# A nanobody against a conserved domain protein

A surface that mixes charged and greasy side chains poses a chemical problem for any binder. Polar groups give up water when they are buried and need new partners in exchange, while nonpolar groups need a cover of matching shape. The site studied here, on a target described only as a conserved domain protein, offered such a mixture across its helices and loops.

Target sequence: MQYNEIIKQLREDRDLTQEQIATILNCSQTAYSKYEKGLREISIQNLIKLAKFYNVSMDYITGLTSNPKPNYITKNKIDINNNFGKINIK

Starting nanobody sequence: DVQLQESGGGSVQAGGSLTLSCTASGLTFGIPHMGWYRQAPGKERELIATISRNAIFVYKDSVQGRFIITRDNTGDNTKSTVTLQMNRLKPEDTAVYYCNTIDSRTRTRTWGQGTRVTVSS

In silico complex, binder last:
Amino acid sequence: MQYNEIIKQLREDRDLTQEQIATILNCSQTAYSKYEKGLREISIQNLIKLAKFYNVSMDYITGLTSNPKPNYITKNKIDINNNFGKINIK
Amino acid sequence: DVQLQESGGGSVQAGGSLTLSCTASGLTFGIPHMGWYRQAPGKERELIATISRNAIFVYKDSVQGRFIITRDNTGDNTKSTVTLQMNRLKPEDTAVYYCNTIDSRTRTRTWGQGTRVTVSS
Repeated sequence: MQYNEIIKQLREDRDLTQEQIATILNCSQTAYSKYEKGLREISIQNLIKLAKFYNVSMDYITGLTSNPKPNYITKNKIDINNNFGKINIK
Repeated sequence: DVQLQESGGGSVQAGGSLTLSCTASGLTFGIPHMGWYRQAPGKERELIATISRNAIFVYKDSVQGRFIITRDNTGDNTKSTVTLQMNRLKPEDTAVYYCNTIDSRTRTRTWGQGTRVTVSS
């Protein structure tokens, strides 16, 4: 999916109107509608605002991955339960 | 598994106030986008207010200025409580109110069981 389809899906999944998202971006509803239709390119700044609002990674919202979780997810849970204490240092 | 616990419904006279609360627990993938919906008798369910992880909120026009959505998260991000303060209530606000989350990973919704709000004239 391309970014214009992804931002449409994120909005519709949450039952939000184009006008409501346009207000978040401080742009007109007509301008926002063109972003979703792929008739106008969204600025990187506005796409970052949407990624933060929807709580998805930039990789997801741009279509580089199908996983909506941020890429910075660490293995902290594994580190806590992993055998870190088994690493022998001479 | 996410669980939603709603509270705060009841009966009030027109002009009164009620506070609805919804606590999401069992959160393993962070603080979700949450919303309040309502369904009046004979009408379709409608979105009233939403709040993002970062407390960016959106209201339906008909409740703007009367309803206030707020969010309080635990420090470990395993619970989140969303509150809907409903002021200057009108008989038209009579409905069953539902809280809702959406899981961005699965795109699935979790719904509360609903809480009834009755506003008498």

Residues are numbered sequentially along each chain, without an antibody numbering scheme. All structures and binding effects, however plausible, were computed and never measured.

At the start, the binder's second complementarity-determining loop (CDR2) lay against the target's Leu16, Gln20 and Phe53. CDR3 met the target's Gln9, Asp13, Arg14, Asp15 and Pro68, while CDR1 and the framework added further contacts. In each round, a script mutated the best design so far.

## Round 1: Val58Thr, Tyr59His and Arg109Gln

In the binder's CDR2, Val58 packed against the target's Leu16 and Gln20, and Tyr59 grazed Gln20. In CDR3, Arg109 formed a salt bridge with the target's Asp15 and a hydrogen bond to the Asp13 backbone. Predicted binding was greatly weakened relative to the starting design, and the mutations were dropped.

No reliable pose emerged. Removing a positive charge or making a packing residue polar could each have been costly, but the effects could not be separated.

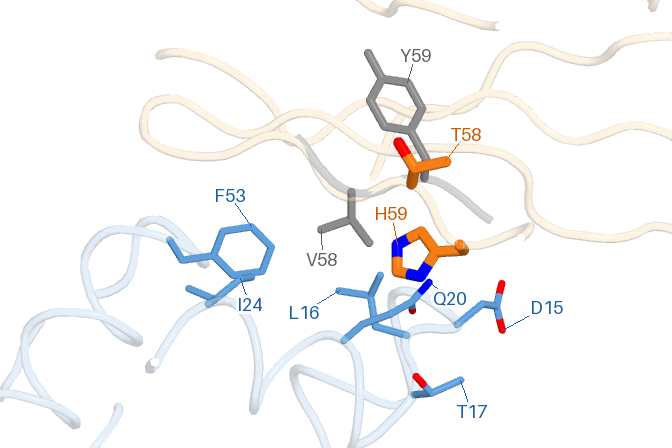
Val58Thr and Tyr59His laid onto the earlier pose near the target's Leu16, Gln20 and Phe53, with old side chains gray, new ones orange and target residues blue. These views use one predicted model apiece and draw its polar contacts as dashes; only those that persist from model to model count as bonds in the text.

## Round 2: Arg105Phe

The binder's Arg105, in CDR3, rested on the target's Pro68. With Arg105Phe, the predicted association seemed to hold, and arginine stayed.

The ring touched both Pro68 and Lys69 of the target, and the binder's Ser104 gained a hydrogen bond to the target's Tyr54 backbone. This position probably offered peripheral packing that either side chain could supply.

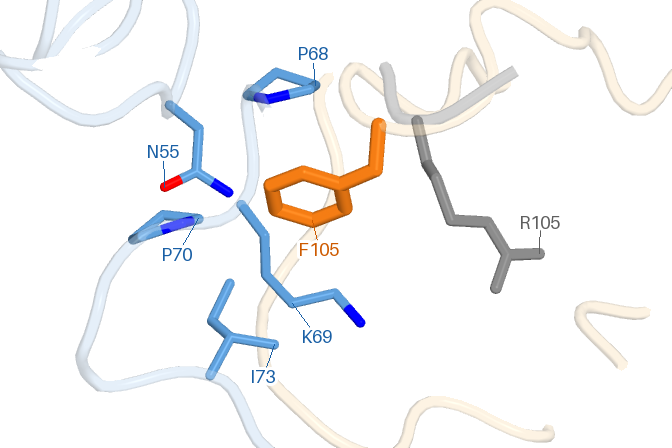
Arg105Phe beside the target's Pro68 and Lys69.

## Round 3: Ile102Tyr, Ser104Asn and Arg109Lys

In the binder's CDR3, Ile102 packed on the target's Asp13 and Arg14, Ser104 hydrogen-bonded to Arg14 and touched Pro68, and Arg109 engaged Asp15 and the Asp13 backbone. What these mutations did to predicted binding was strengthen it, and all three were carried forward.

Tyr102 kept the packing and added a hydrogen bond to Asp13. Asn104, whose amide can both donate and accept, kept serine's contacts and also bonded to the target's backbone at Tyr54 and Asn55. Lys109 preserved both of arginine's interactions. The richer polar network may have explained the gain, though no single mutation could be credited.

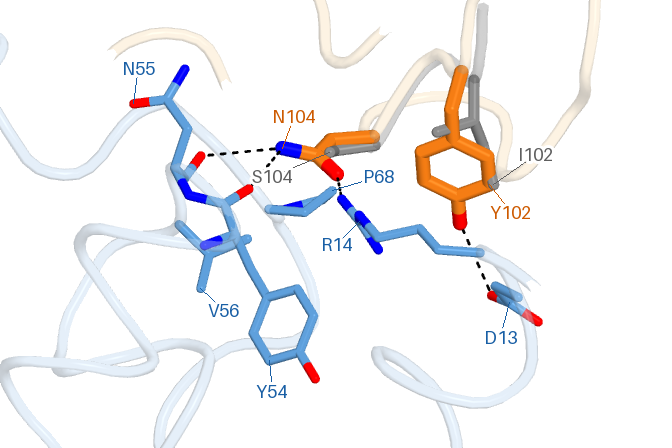
Ser104Asn and Ile102Tyr with the target's Asp13, Arg14, Tyr54 and Asn55.

## Round 4: His33Gln

The binder's His33, in CDR1, packed against the target's Arg14 and Phe53. The prediction flagged His33Gln as a possible affinity loss, and it was set aside.

The binder adopted a different pose, with Gln33 hydrogen-bonded to the target's Gln20. A polar amide was probably a poorer partner for the phenyl ring and the hydrocarbon stem of arginine.

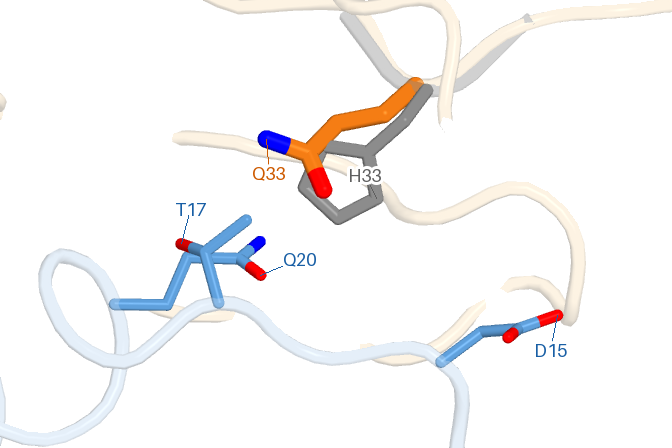
His33Gln near the target's Asp15, Thr17 and Gln20, with the old binder laid onto the new pose.

## Round 5: Arg107His

The binder's Arg107, in CDR3, formed a salt bridge with the target's Asp13 and both packed on and hydrogen-bonded to Gln9. For predicted binding, Arg107His was detrimental, so arginine remained.

Histidine only brushed the target's Gln9, Asp13 and Tyr60. Shorter and mostly uncharged, it apparently could not replace the ion pair. New packing elsewhere, on the target's Leu16 and Ile24, did not compensate.

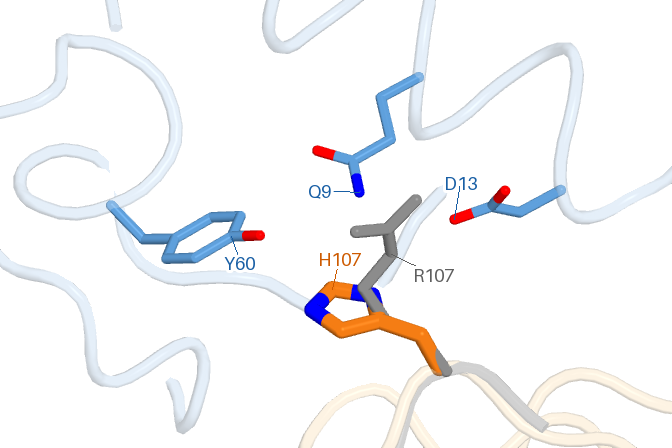
Arg107His with the target's Gln9, Asp13 and Tyr60.

## Round 6: His33Met

The binder's His33, still lying on the target's Arg14 and Phe53, was changed to methionine. The modelled complex suggested that this tightened binding, and the variant became the best design so far.

Met33 touched the same two residues, and the binder's Val58 gained packing on the target's Ile24. A flexible, nonpolar side chain may have fitted this patch more snugly while costing less to strip of water.

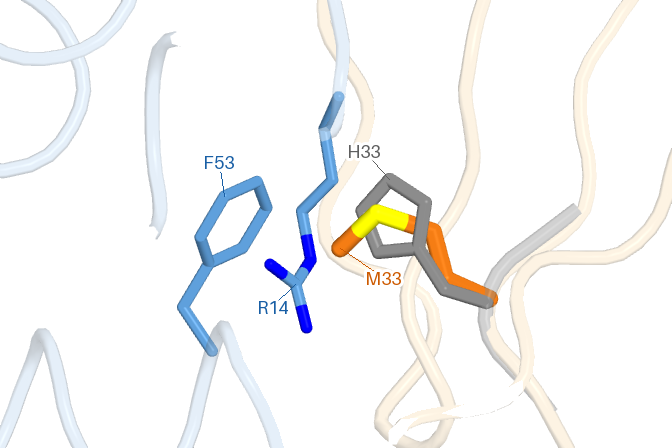
His33Met against the target's Arg14 and Phe53, with the old binder laid onto the new pose.

## Round 7: Asn54Asp

The binder's Asn54, in CDR2, made only glancing contact with the target's Lys52. With aspartate there, computed binding was much weaker than for the best design so far, and the mutation was discarded.

The complex could not be modelled with confidence. A nearby lysine might have seemed to invite an acid, and the sparse contacts did not explain the loss.

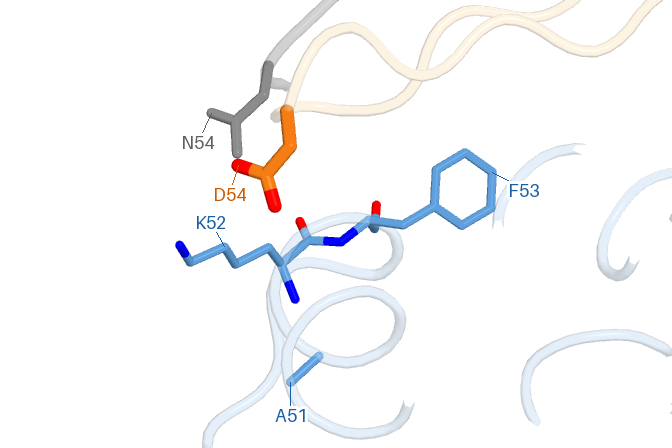
Asn54Asp laid onto the earlier pose near the target's Ala51, Lys52 and Phe53.

## Round 8: Thr50Ile, Ile56Leu and Val58Ile

In the binder's CDR2, Thr50 skimmed the target's Leu16, Ile56 packed on Ile24 and Phe53, and Val58 on Gln20 and Ile24. With these mutations, the predicted association seemed to deteriorate sharply, and none was kept.

Ile50 just reached Arg14 and Leu16, Leu56 kept Phe53 but lost Ile24, and Ile58 spread over Leu16, Gln20, Ile24 and Phe53. Added bulk or altered branching may have spoiled the fit, though the culprit was not isolated.

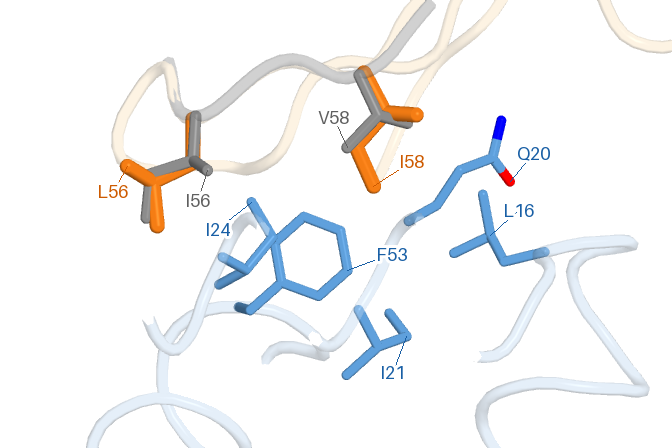
Val58Ile and Ile56Leu with the target's Leu16, Gln20, Ile24 and Phe53.

## Round 9: Ser52Met

The binder's Ser52, in CDR2, sat against the target's Phe53. What Ser52Met did to predicted binding was weaken it severely, so serine stayed.

Met52 still touched Phe53, but the pose shifted. The binder's Met33 lost that ring, and its Ile56 and Val58 both lost the target's Ile24. The longer side chain probably acted as a wedge in a tight space.

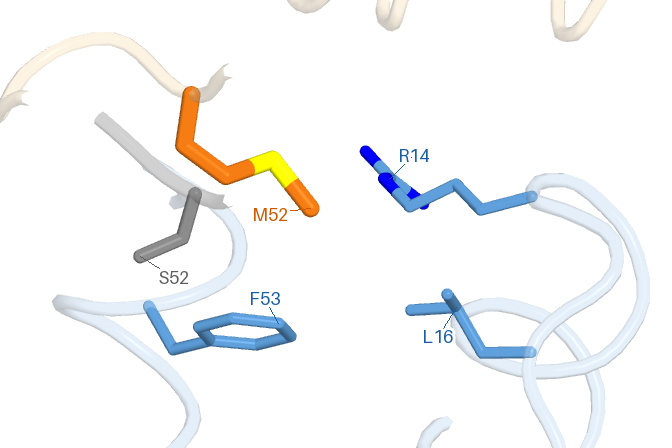
Ser52Met with the target's Arg14, Leu16 and Phe53.

## Round 10: Ile31Leu, Tyr102Phe and Lys109Thr

The binder's Ile31, in CDR1, grazed the target's Asn55. Its Tyr102 bonded to Asp13 and packed on Asp13 and Arg14, while its Lys109 held Asp15 and the Asp13 backbone. The prediction flagged a possible large loss of affinity, and the set was dropped.

No dependable pose was found. Losing the charge that paired with Asp15 was a plausible cause, although the missing tyrosine hydroxyl or the CDR1 change could have contributed.

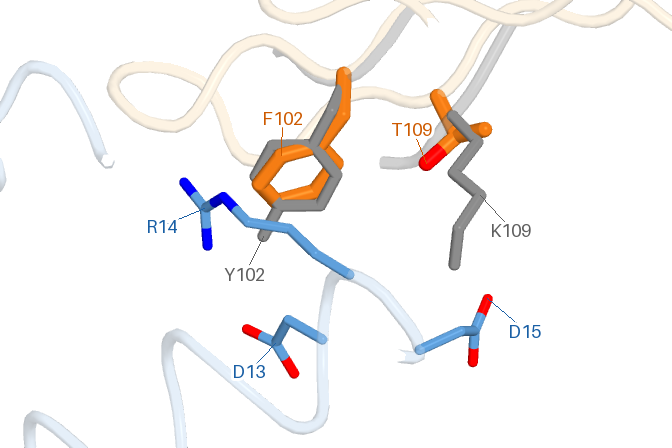
Tyr102Phe and Lys109Thr laid onto the earlier pose beside the target's Asp13, Arg14 and Asp15.

## Round 11: Asn104Phe

The binder's Asn104 hydrogen-bonded to the target's Arg14 and to the backbone of Tyr54 and Asn55. For predicted binding, Asn104Phe was unfavorable, and asparagine was retained.

The ring packed instead on the target's Val56, Pro68, Lys69 and Pro70. That nonpolar contact apparently did not repay the lost hydrogen bonds.

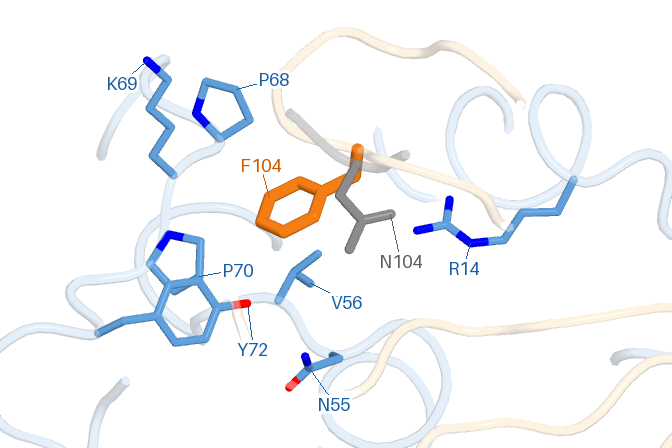
Asn104Phe among the target's Arg14, Val56, Pro68, Lys69 and Pro70.

## Round 12: Tyr102Trp

The binder's Tyr102 lay on the target's Asp13 and Arg14, hydrogen-bonding to the former. The modelled complex suggested that Tyr102Trp left binding essentially unchanged, and tyrosine stayed.

Tryptophan kept the packing without the hydrogen bond. Either that bond contributed little or the broader ring made up for it.

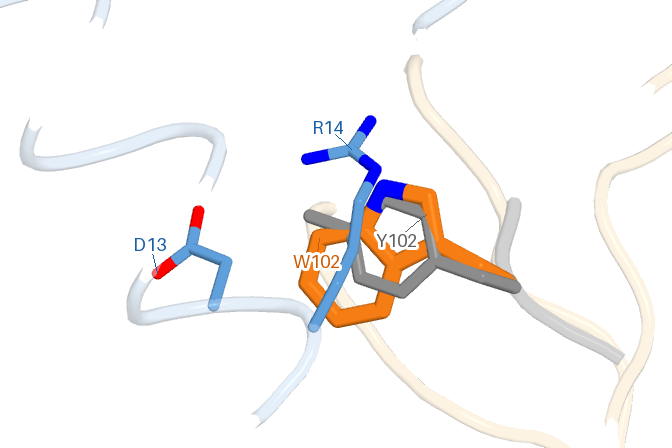
Tyr102Trp against the target's Asp13 and Arg14.

## Round 13: Met33Tyr

The binder's Met33 packed on the target's Arg14 and Phe53. With tyrosine there, predicted binding was about level with the best design so far, which kept its methionine.

Tyr33 covered the same pair, and the binder's Asn54 came to rest on the target's Lys52. Alongside the histidine and glutamine results, this suggested that ample nonpolar surface mattered more here than one exact shape.

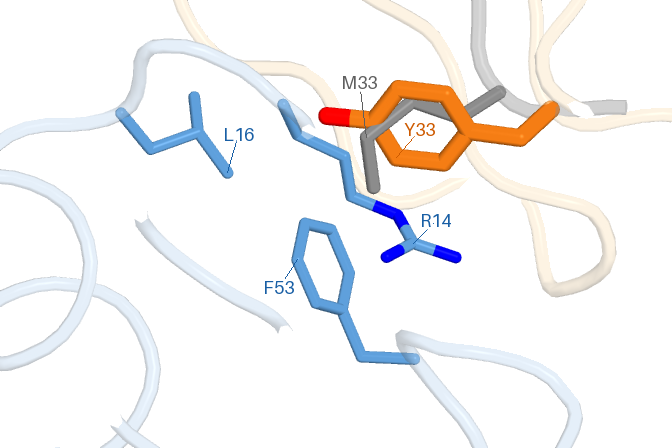
Met33Tyr with the target's Arg14, Leu16 and Phe53.

## Round 14: Asn104Phe, Arg107Lys and Lys109His

In the binder's CDR3, Asn104 bonded to the target's Arg14, Tyr54 and Asn55, Arg107 engaged Gln9 and Asp13, and Lys109 held Asp15 and the Asp13 backbone. With these mutations, the computed association seemed to deteriorate greatly, and they were rejected.

Phe104 packed on the target's Leu10, Tyr54 and Val56. Lys107 kept the Asp13 salt bridge but lost Gln9, and His109 only brushed Asp13 and Arg14. The binder's framework Tyr37 also stopped packing on Asp15. New hydrogen bonds elsewhere, to the target's Arg14 and Asn55, did not compensate. Asn104Phe had been costly alone, and losing the Asp15 ion pair probably deepened the damage.

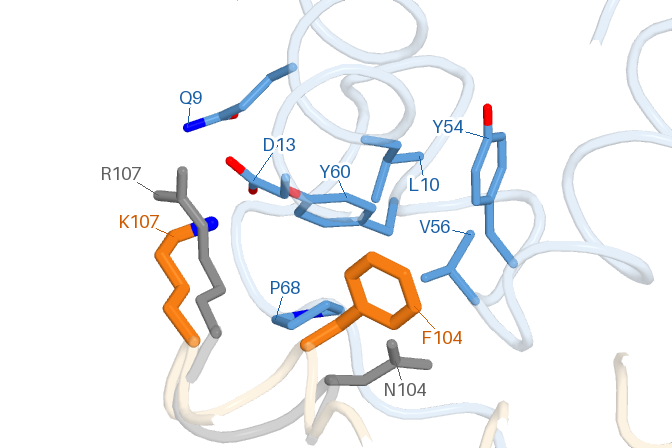
Asn104Phe and Arg107Lys with the target's Gln9, Leu10, Asp13, Tyr54 and Val56.

## Round 15: Phe57Thr

The binder's Phe57, in CDR2, had no lasting contact with the target. What Phe57Thr did to predicted binding was strengthen it, and the mutation was carried forward.

Threonine made no lasting contact either, so the contacts did not explain the gain. An indirect effect on the neighboring Ile56 and Val58 was conceivable.

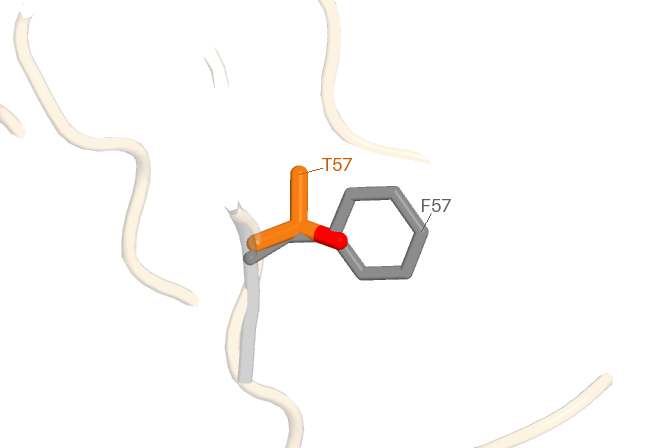
Phe57Thr, with no target residue close enough to be drawn.

## Round 16: Phe29Ile, Asn54Asp and Arg107Glu

The binder's Phe29, in CDR1, packed on the target's Lys69, and its Asn54 skimmed Lys52 and Phe53. Its Arg107 packed on Gln9 and paired with Asp13. The prediction flagged a possible steep fall in affinity, and the mutations were not kept.

The pose changed, and none of the new residues stayed in touch with the target. Glu107 would be expected to repel Asp13, but Asn54Asp had already been very damaging alone, so the charge reversal could not be singled out.

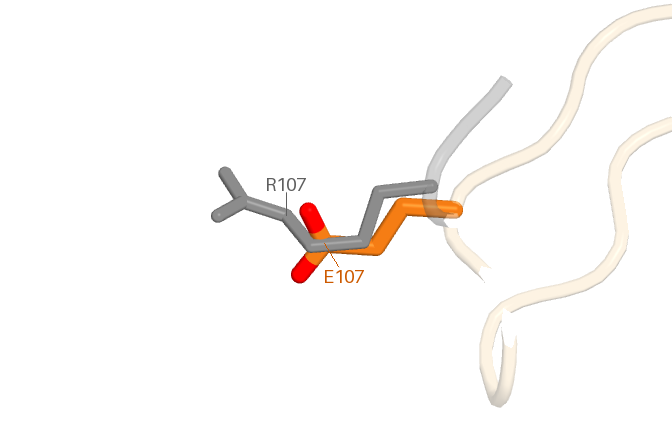
Arg107Glu, with the old binder laid onto the new pose and no target residue close enough to be drawn.

## The final design

The best design overall came from round 15 and carried His33Met, Phe57Thr, Ile102Tyr, Ser104Asn and Arg109Lys. Its interface was modelled with confidence, and its predicted binding was far better than at the start.

Final nanobody sequence: DVQLQESGGGSVQAGGSLTLSCTASGLTFGIPMMGWYRQAPGKERELIATISRNAITVYKDSVQGRFIITRDNTGDNTKSTVTLQMNRLKPEDTAVYYCNTYDNRTRTKTWGQGTRVTVSS

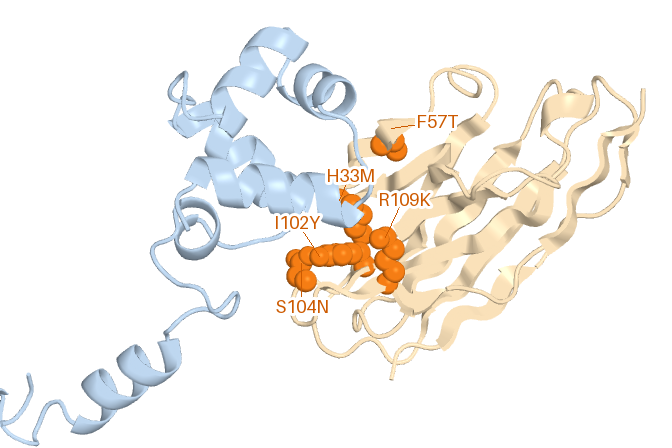
The whole final complex, with the target pale blue, the binder pale orange and the side chains that differ from the start as orange spheres.

## What the predictions favored

Along the target's Asp13, Arg14 and Asp15, the predictions favored complementary polar chemistry. Binder position 107 suited arginine, paired with Asp13, and position 109 suited lysine or arginine, paired with Asp15 beside the hydrogen-bonding Tyr37. Every variant lacking either charge fared worse, although position 109 was never changed alone. Position 104 favored a compact hydrogen-bonding residue such as asparagine, while 102 accepted tyrosine or tryptophan.

Around the target's Phe53, Leu16 and Ile24, the predictions favored closely fitted packing: methionine or tyrosine at binder position 33, a small serine at 52, and the original Ile56 and Val58. Threonine at 57 helped for reasons unknown, and 105 was tolerant. The changes to avoid were glutamine at 33, bulk at 52, aspartate at 54, phenylalanine at 104, and loss of the positive charges facing the target's two aspartates.